# Shaping a minibinder against an Aerococcus integrase

The target is a site-specific integrase from Aerococcus, possibly just one domain of it. The site spans helices, loops and a short stretch of strand, and is rich in lysine, arginine and histidine.

Target sequence: MRPKAKNKKKYKSPSYNKAKLKSFFEIIKDEPLDTILTFRLFAYTGIRSGELLGLKWKDIDEEDQTLSVERSIGKSEKGSKVTTPKTESSIRTISLDRRTLDMLKNWRNEQRERFLKLGVNTNSSEQFIFTDIYNQHYGIDRNSRLLKQIKRKYDIPPIAIHSFRHTHCSLLFEAGVSMNDVKDRLGHASIKTTMDIYAHVTEESKDRTADKFAQFMEI

Starting design, a 63-residue minibinder: MNLDEAFEIVKRYLENPEFDAAEELYRRLGMDPDDADDLLDRVWNMSFIAGPSDDEILEVLRR

The two are predicted to dock like this:
């Protein structure tokens, strides 16, 4: 049995609560749409940074309201390259809320108009969702660079890119989403990773179990 | 992987929520980006109650 608390330190949580996340989006509301969409996707889907950079329009299913994770962007000897997900659990389909889907649709129209002015056709399903001024996918540093620009322009609560994924995970548990659904959404290969997070949240919610059941039964 | 550097990066992440530890693990140590994200998922879970000890961080890194 390990000694309790010996050598333990208190660390700040790297994630946002609900109020801070709402404040973040209010603070950045006047930024370009692809910037807002980048952070929206991190916060509302929890995907990895490279997975976001690798998204193509074929990955978005408007009728089913889903986003499929099929590839990532990683470092190569010559810069950045498209990579295949390391595990089968990393290949996954994530449900999207209507507002996130509408924002994706609006960005697609804006991307199409931007590049049409340059004589570039972006209608293909193979088109990357996030591209630079030359219509090339970004390198892995892009999302960190955007967040640094946001931090210079605004006074936001401290956060790093990966912490949006932690924020999504924590808020999913707070919202009552099942452990298996969280695991599948985040692409965890091991249920143990999800279980460690869940065990923490479950301790805080134990005393409301009876009320939750009664509320579900509408009694 | 250089265990001492990985430990430093993880400690900075836990102490400074603005620090981009995933990028540092990838850039400095060549860690696969997916592995870096998964490592930080495990380490972040430890921070909710009392935070991990140095030995607990090293245990996660040795896996």
């Amino acid at each position: 049995m390990r000694p309790k608390a010996k050598n333990k330190k208190k660390y700040k949580s790297p994630s946002y609560n609900k109020a801070k996340l709402k404040s973040f989006f209010e603070i950045i509301k006047d930024e370009p749409l692809d910037t807002i969409l980048t952070f929206r996707l991190f916060a509302y889907t929890g995907i990895r940074s490279g997975e976001l950079l690798g998204l193509k329009w074929k990955d978005i299913d408007e009728e089913d309201q889903t986003l499929s994770v099929e590839r990532s962007i990683g470092k190569s000897e010559k810069g950045s390259k498209v990579t295949t997900p390391k595990t089968e659990s990393s290949i996954r389909t994530i449900s999207l809320d209507r507002r996130t889907l509408d924002m994706l649709k609006n960005w697609r129209n804006e991307q199409r108009e931007r590049f049409l002015k340059l004589g570039v056709n972006t209608n293909s399903s193979e088109q990357f969702i996030f591209t630079d001024i030359y219509n090339q996918h970004y390198g892995i540093d892009r999302n960190s660079r955007l967040l640094k620009q946001i931090k210079r322009k605004y006074d936001i609560p401290p956060i790093a890119i990966h912490s949006f994924r932690h924020t999504h995970c924590s808020l999913l548990f707070e919202a009552g989403v099942s452990m298996n659904d969280v695991k599948d959404r985040l692409g965890h290969a091991s249920i143990k990773t999800t279980m460690d997070i869940y065990a923490h949240v479950t301790e805080e919610s134990k005393d409301r179990t009876a009320d939750k059941f009664a509320q579900f039964m509408e009694i | 992987m250089n265990l001492d550097e990985a430990f430093e990066i993880v400690k900075r992440y836990l102490e400074n929520p603005e620090f981009d530890a995933a990028e540092e693990l990838y850039r400095r140590l060549g860690m696969d980006p997916d592995d870096a994200d998964d490592l930080l998922d495990r380490v972040w879970n430890m921070s909710f109650i009392a935070g991990p000890s140095d030995d607990e961080i090293l245990e996660v890194l040795r896996r």

All structures and outcomes here are predicted by a model, and real binding may differ. Each variant is made from and compared with the template, the best design so far. Target residues are labelled as such; all others are the binder's.

## Helix 3 and its flanking loops

F48, late in helix 3, rests against target H200. What does F48→L do?

Result: The variant ranks better and becomes the template. L48 keeps target H200 and adds target K12, although P17 loses contacts. A smaller hydrophobic side chain may fit more easily here.

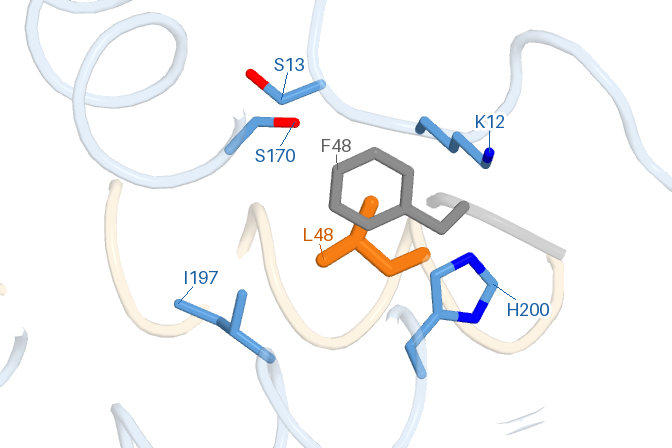
F48→L, with the old side chain gray, the new one orange, and target K12, I197 and H200 among the blue residues. Dashes in these pictures mark polar contacts in a single prediction; only those that persist from model to model count as bonds in the text.

D35 forms a salt bridge with target K86, while D41 bonds to target H162, R165, H166 and H188. Loop residues D32 and G51 only graze the target. How do D32→R, D35→E, D41→K and G51→R fare together?

Result: Binding is far less likely, by the model, which cannot place the binder reliably. Lysine beside target R165 could be repelled, but no substitution is isolated.

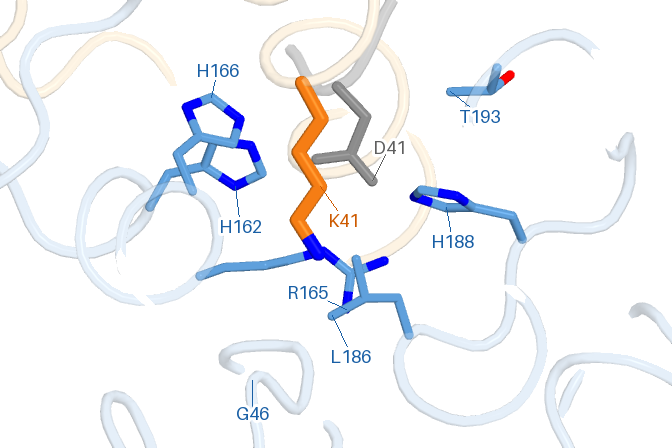
D41→K laid onto the template's pose, near target H162, R165 and H188.

D37 lies against target R48 and hydrogen-bonds to target H162 and the S49 backbone. What follows from D37→H?

Result: It ranks far worse, with no dependable pose. A bulky, mostly neutral ring probably cannot replace a small acid in this basic patch.

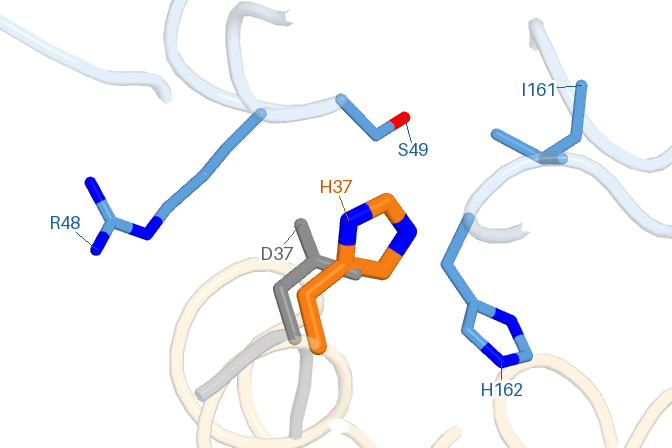
D37→H beside target R48, S49 and H162.

D32 brushes target G74, K75 and K86. Does removing its charge with D32→N matter?

Result: The ranking is about the same, so the template stays. N32 still only skims target G74 and K75, suggesting that this charge contributes little.

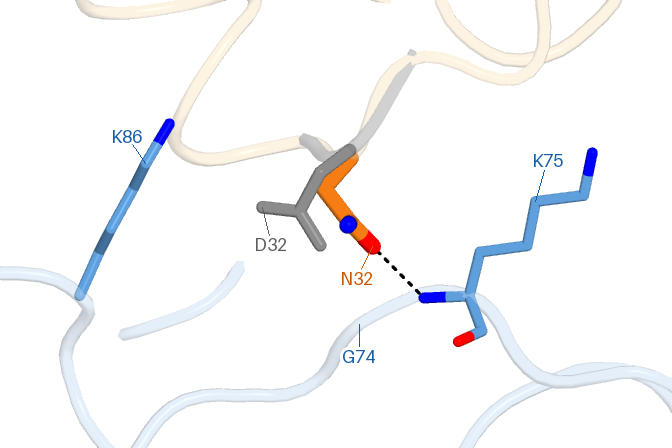
D32→N near target G74, K75 and K86.

N45, in helix 3, hydrogen-bonds to target D196 and the I197 backbone. What happens with N45→A?

Result: The model finds binding more likely, and A45 is carried forward. It sits against target T193 and I197, while I49 reaches target D196. Alanine's small size and preference for helices may outweigh the lost bonds.

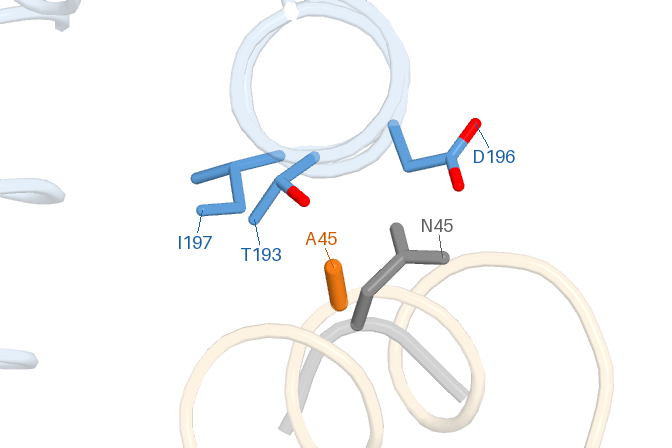
N45→A beside target T193, D196 and I197.

## Helix 1, its following loop and the neighboring helices

L14, in helix 1, leans on target Y11. How does L14→N compare?

Result: This variant ranks worse. N14 still meets target Y11, but E15 no longer does. A polar amide is probably a poorer partner than leucine for the aromatic ring.

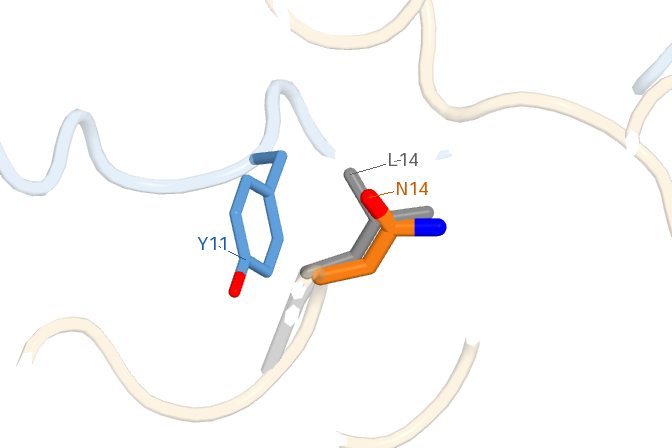
L14→N beside target Y11.

Loop residue E18 touches target P158, and Y26 in helix 2 touches target K75 and I140. D34 in helix 3 contacts target R48 and S72, near the target's acidic E51; A50 has no steady partner. What comes of E18→A, Y26→R, D34→R and A50→G?

Result: The combination ranks better and is the new template. A18's backbone bonds to target K151, R26 pairs with target D141, and G50 makes only faint contact. R34 hydrogen-bonds to target S90, though it sits near the positive target R48. Improved charge matching may help, but the credit cannot be divided.

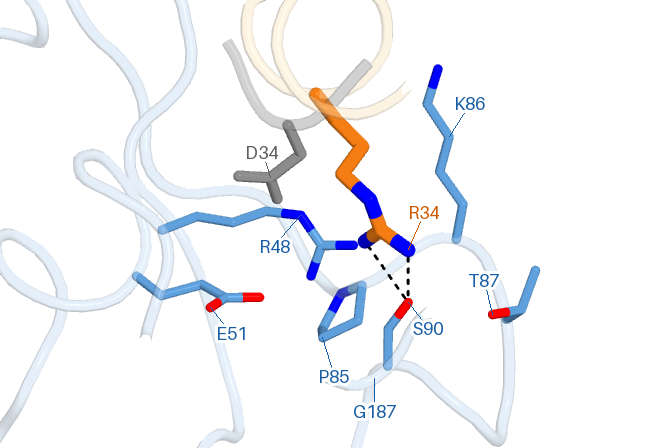
D34→R among target R48, E51, K86 and S90.

A18 contacts target K151 and P158, and W44 in helix 3 lies against target P14, H166, C169 and M195. Where do A18→D and W44→F leave the design?

Result: It is more likely to bind, by the model, and both substitutions enter the template. D18 forms a salt bridge with target K151 and bonds to the target's I159 backbone. F44 settles against target S13, H166 and C169. The new charge pair, the smaller ring or both could be responsible.

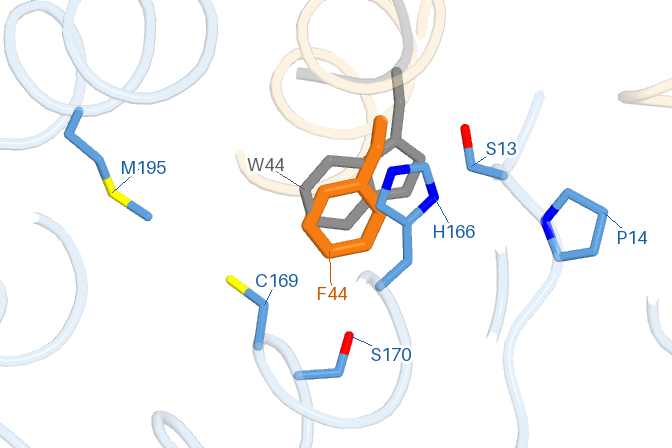
W44→F among target S13, P14, H166 and C169.

D18 and F44 hold those contacts, while A45 now touches target T194 and I49 grazes target I197. What do D18→G, F44→G, A45→K and I49→V yield?

Result: They rank far worse, and the pose is uncertain. The glycines remove two contacting side chains and may loosen the fold, though K45 could also crowd the interface.

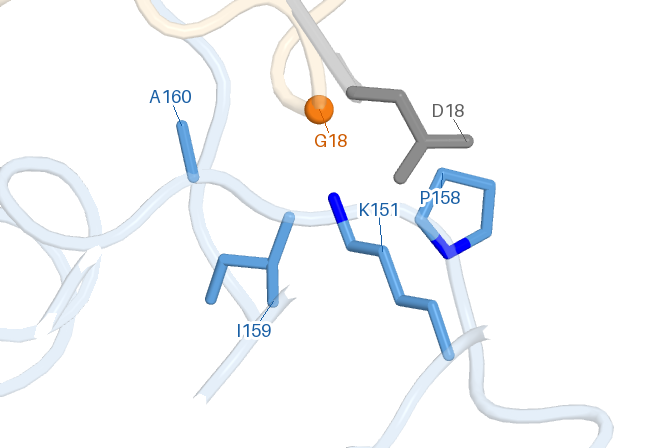
D18→G laid onto the template's pose, near target K151, P158 and I159.

E15, D18 and R26 form salt bridges with target K9, K151 and D141, respectively, and L48 now rests on target F173. How does a variant with E15→F, D18→N, R26→V and L48→I fare?

Result: By the model, it is less likely to bind. F15 lies against target K9 and Y11, N18 hydrogen-bonds to target K151, V26 meets target K75, and I48 keeps target F173. Losing the charge pairs is a plausible cause.

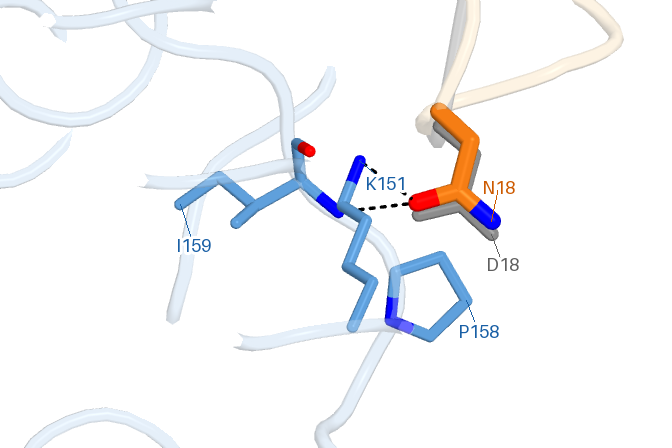
D18→N beside target K151, P158 and I159.

L14 touches target Y11 and S13, and D18 pairs with target K151. What is the effect of L14→E with D18→S?

Result: The pair ranks worse. E14 keeps target Y11 and bonds to the target's K12 backbone, while S18 holds target K151 only through its own backbone. Reduced hydrophobic contact and the missing salt bridge may both count.

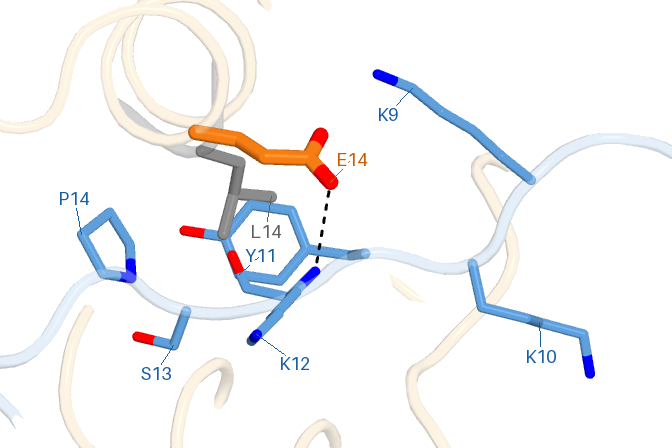
L14→E near target Y11, K12 and S13.

Loop residue F19 scarcely reaches target A160. Does F19→Y make a difference?

Result: The ranking hardly moves, and the template keeps F19. Y19 is equally peripheral, so its hydroxyl apparently finds nothing useful.

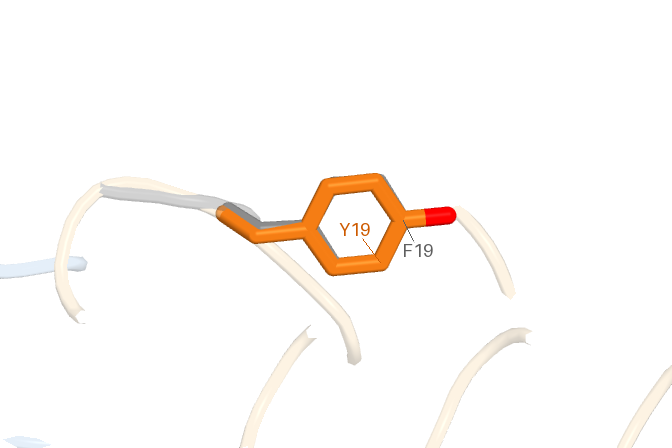
F19→Y, with no target residue close enough to draw.

## Helix 3 and the surrounding contacts

R34 contacts target R48 and S90, D37 bonds to target H162, and D41 engages target R165 and nearby histidines. S47 meets target K12 and S13. What happens with R34→E, D37→Q, D41→Q and S47→W?

Result: The model rates binding far less likely and finds no trustworthy placement. Neutralizing both aspartates is a reasonable suspect, though the other substitutions may contribute.

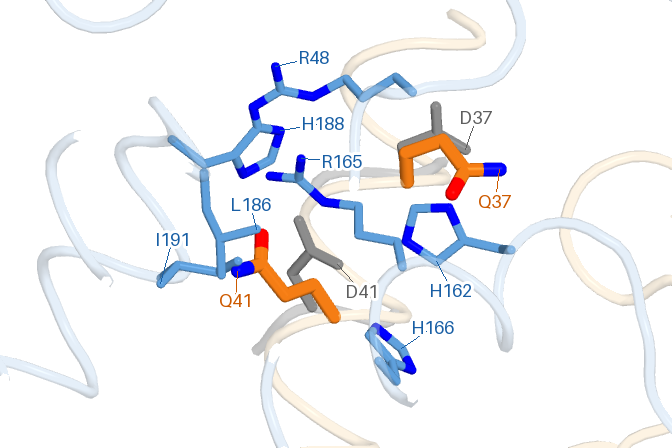
D37→Q and D41→Q laid onto the template's pose, near target R48, H162, R165 and H188.

D37 holds target H162, and F44 sits against target S13, H166 and C169. How does D37→H fare alongside F44→Q?

Result: This variant ranks far worse. The binder shifts, with H37 against target R48 and Q44 bonding to target H162, and Y13 loses target P14 and H166. Since D37→H ranks far worse alone, Q44's share is unclear.

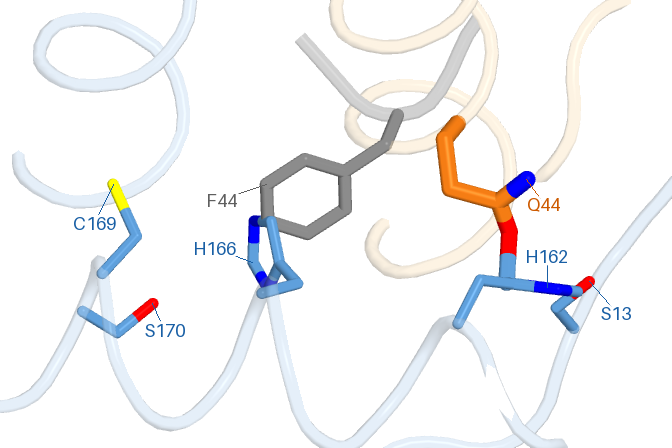
F44→Q among target S13, H162, H166 and C169.

F7 in helix 1 has no steady partner. L14 touches target Y11 and S13, R34 target R48 and S90, and L48 target F173. What do F7→Y, L14→S, R34→E and L48→F do?

Result: Together they rank far worse. Y7 remains unengaged, S14 bonds to the target's K12 backbone, E34 adds target K86, and F48 meets target I197 and H200. These contacts do not explain the drop, but earlier single substitutions point toward positions 14 and 48.

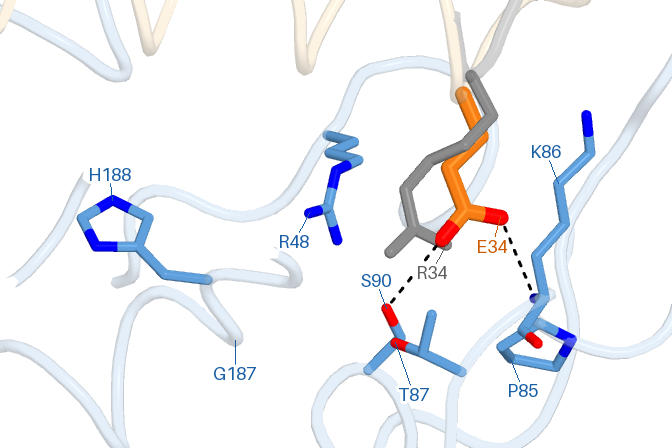
R34→E beside target R48, K86 and S90.

D18 bonds to target K151 and I159, while L48 rests on target F173. What follows from enlarging both with D18→E and L48→W?

Result: Binding becomes far less likely, by the model. E18 loses the salt bridge despite keeping its charge. W48 spreads over target S170, I197, H200 and V201, and D41 loses target H188. Either side chain may be too large for its place.

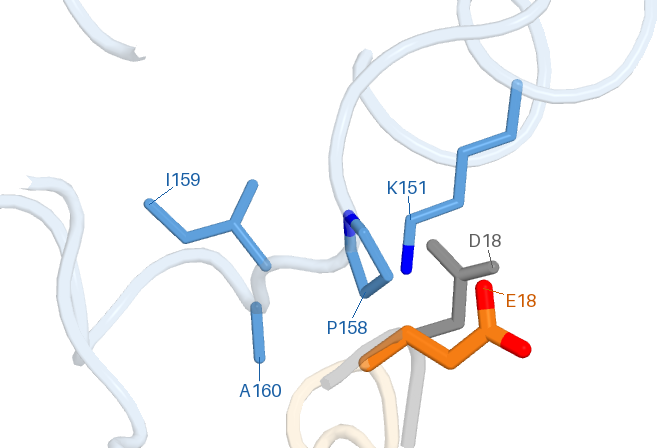
D18→E near target K151, P158 and I159.

D41 hydrogen-bonds to target H162, H166 and H188 and pairs with target R165. How does D41→W compare?

Result: It ranks far worse. W41 contacts a broad patch including target H166, C169, H188 and I197, but the salt bridge disappears and the binder shifts. Added bulk apparently cannot replace the charged network.

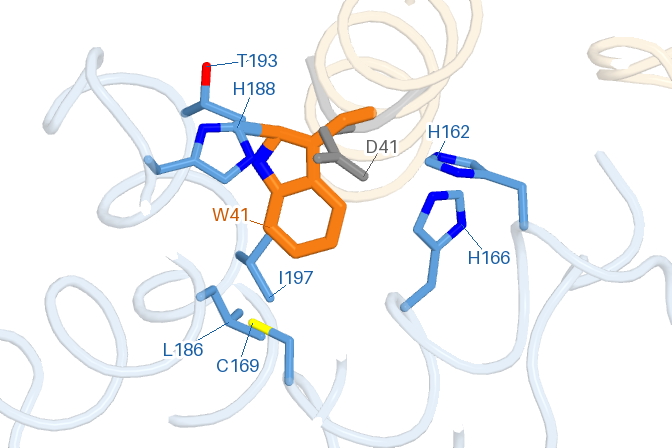
D41→W among target H162, H166, H188 and I197.

## What the target wants

The best design ranks far better than the start and has a confidently predicted interface. It carries E18→D, Y26→R, D34→R, W44→F, N45→A, F48→L and A50→G.

Final sequence: MNLDEAFEIVKRYLENPDFDAAEELRRRLGMDPRDADDLLDRVFAMSLIGGPSDDEILEVLRR

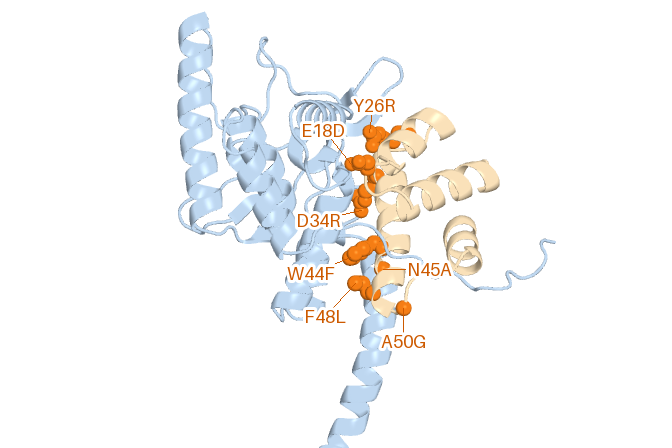
The final complex, with the target pale blue, the binder pale orange and side chains that differ from the start as orange spheres.

The predictions favor a core of short acids: D37 against target H162, and D41 among target R165 and the neighboring histidines. Around it, they favor hydrophobic side chains of modest size: L14 on target Y11, A45 by target T194 and L48 on target F173.

Also favored, though tested only in combinations, are D18 paired with target K151, R26 paired with target D141, and F44 against target H166 and C169. Peripheral positions 19 and 32 tolerate conservative substitutions.

The predictions argue against replacing either core aspartate, making position 14 polar, or putting a large aromatic at position 48, even when the new side chain touches more of the target.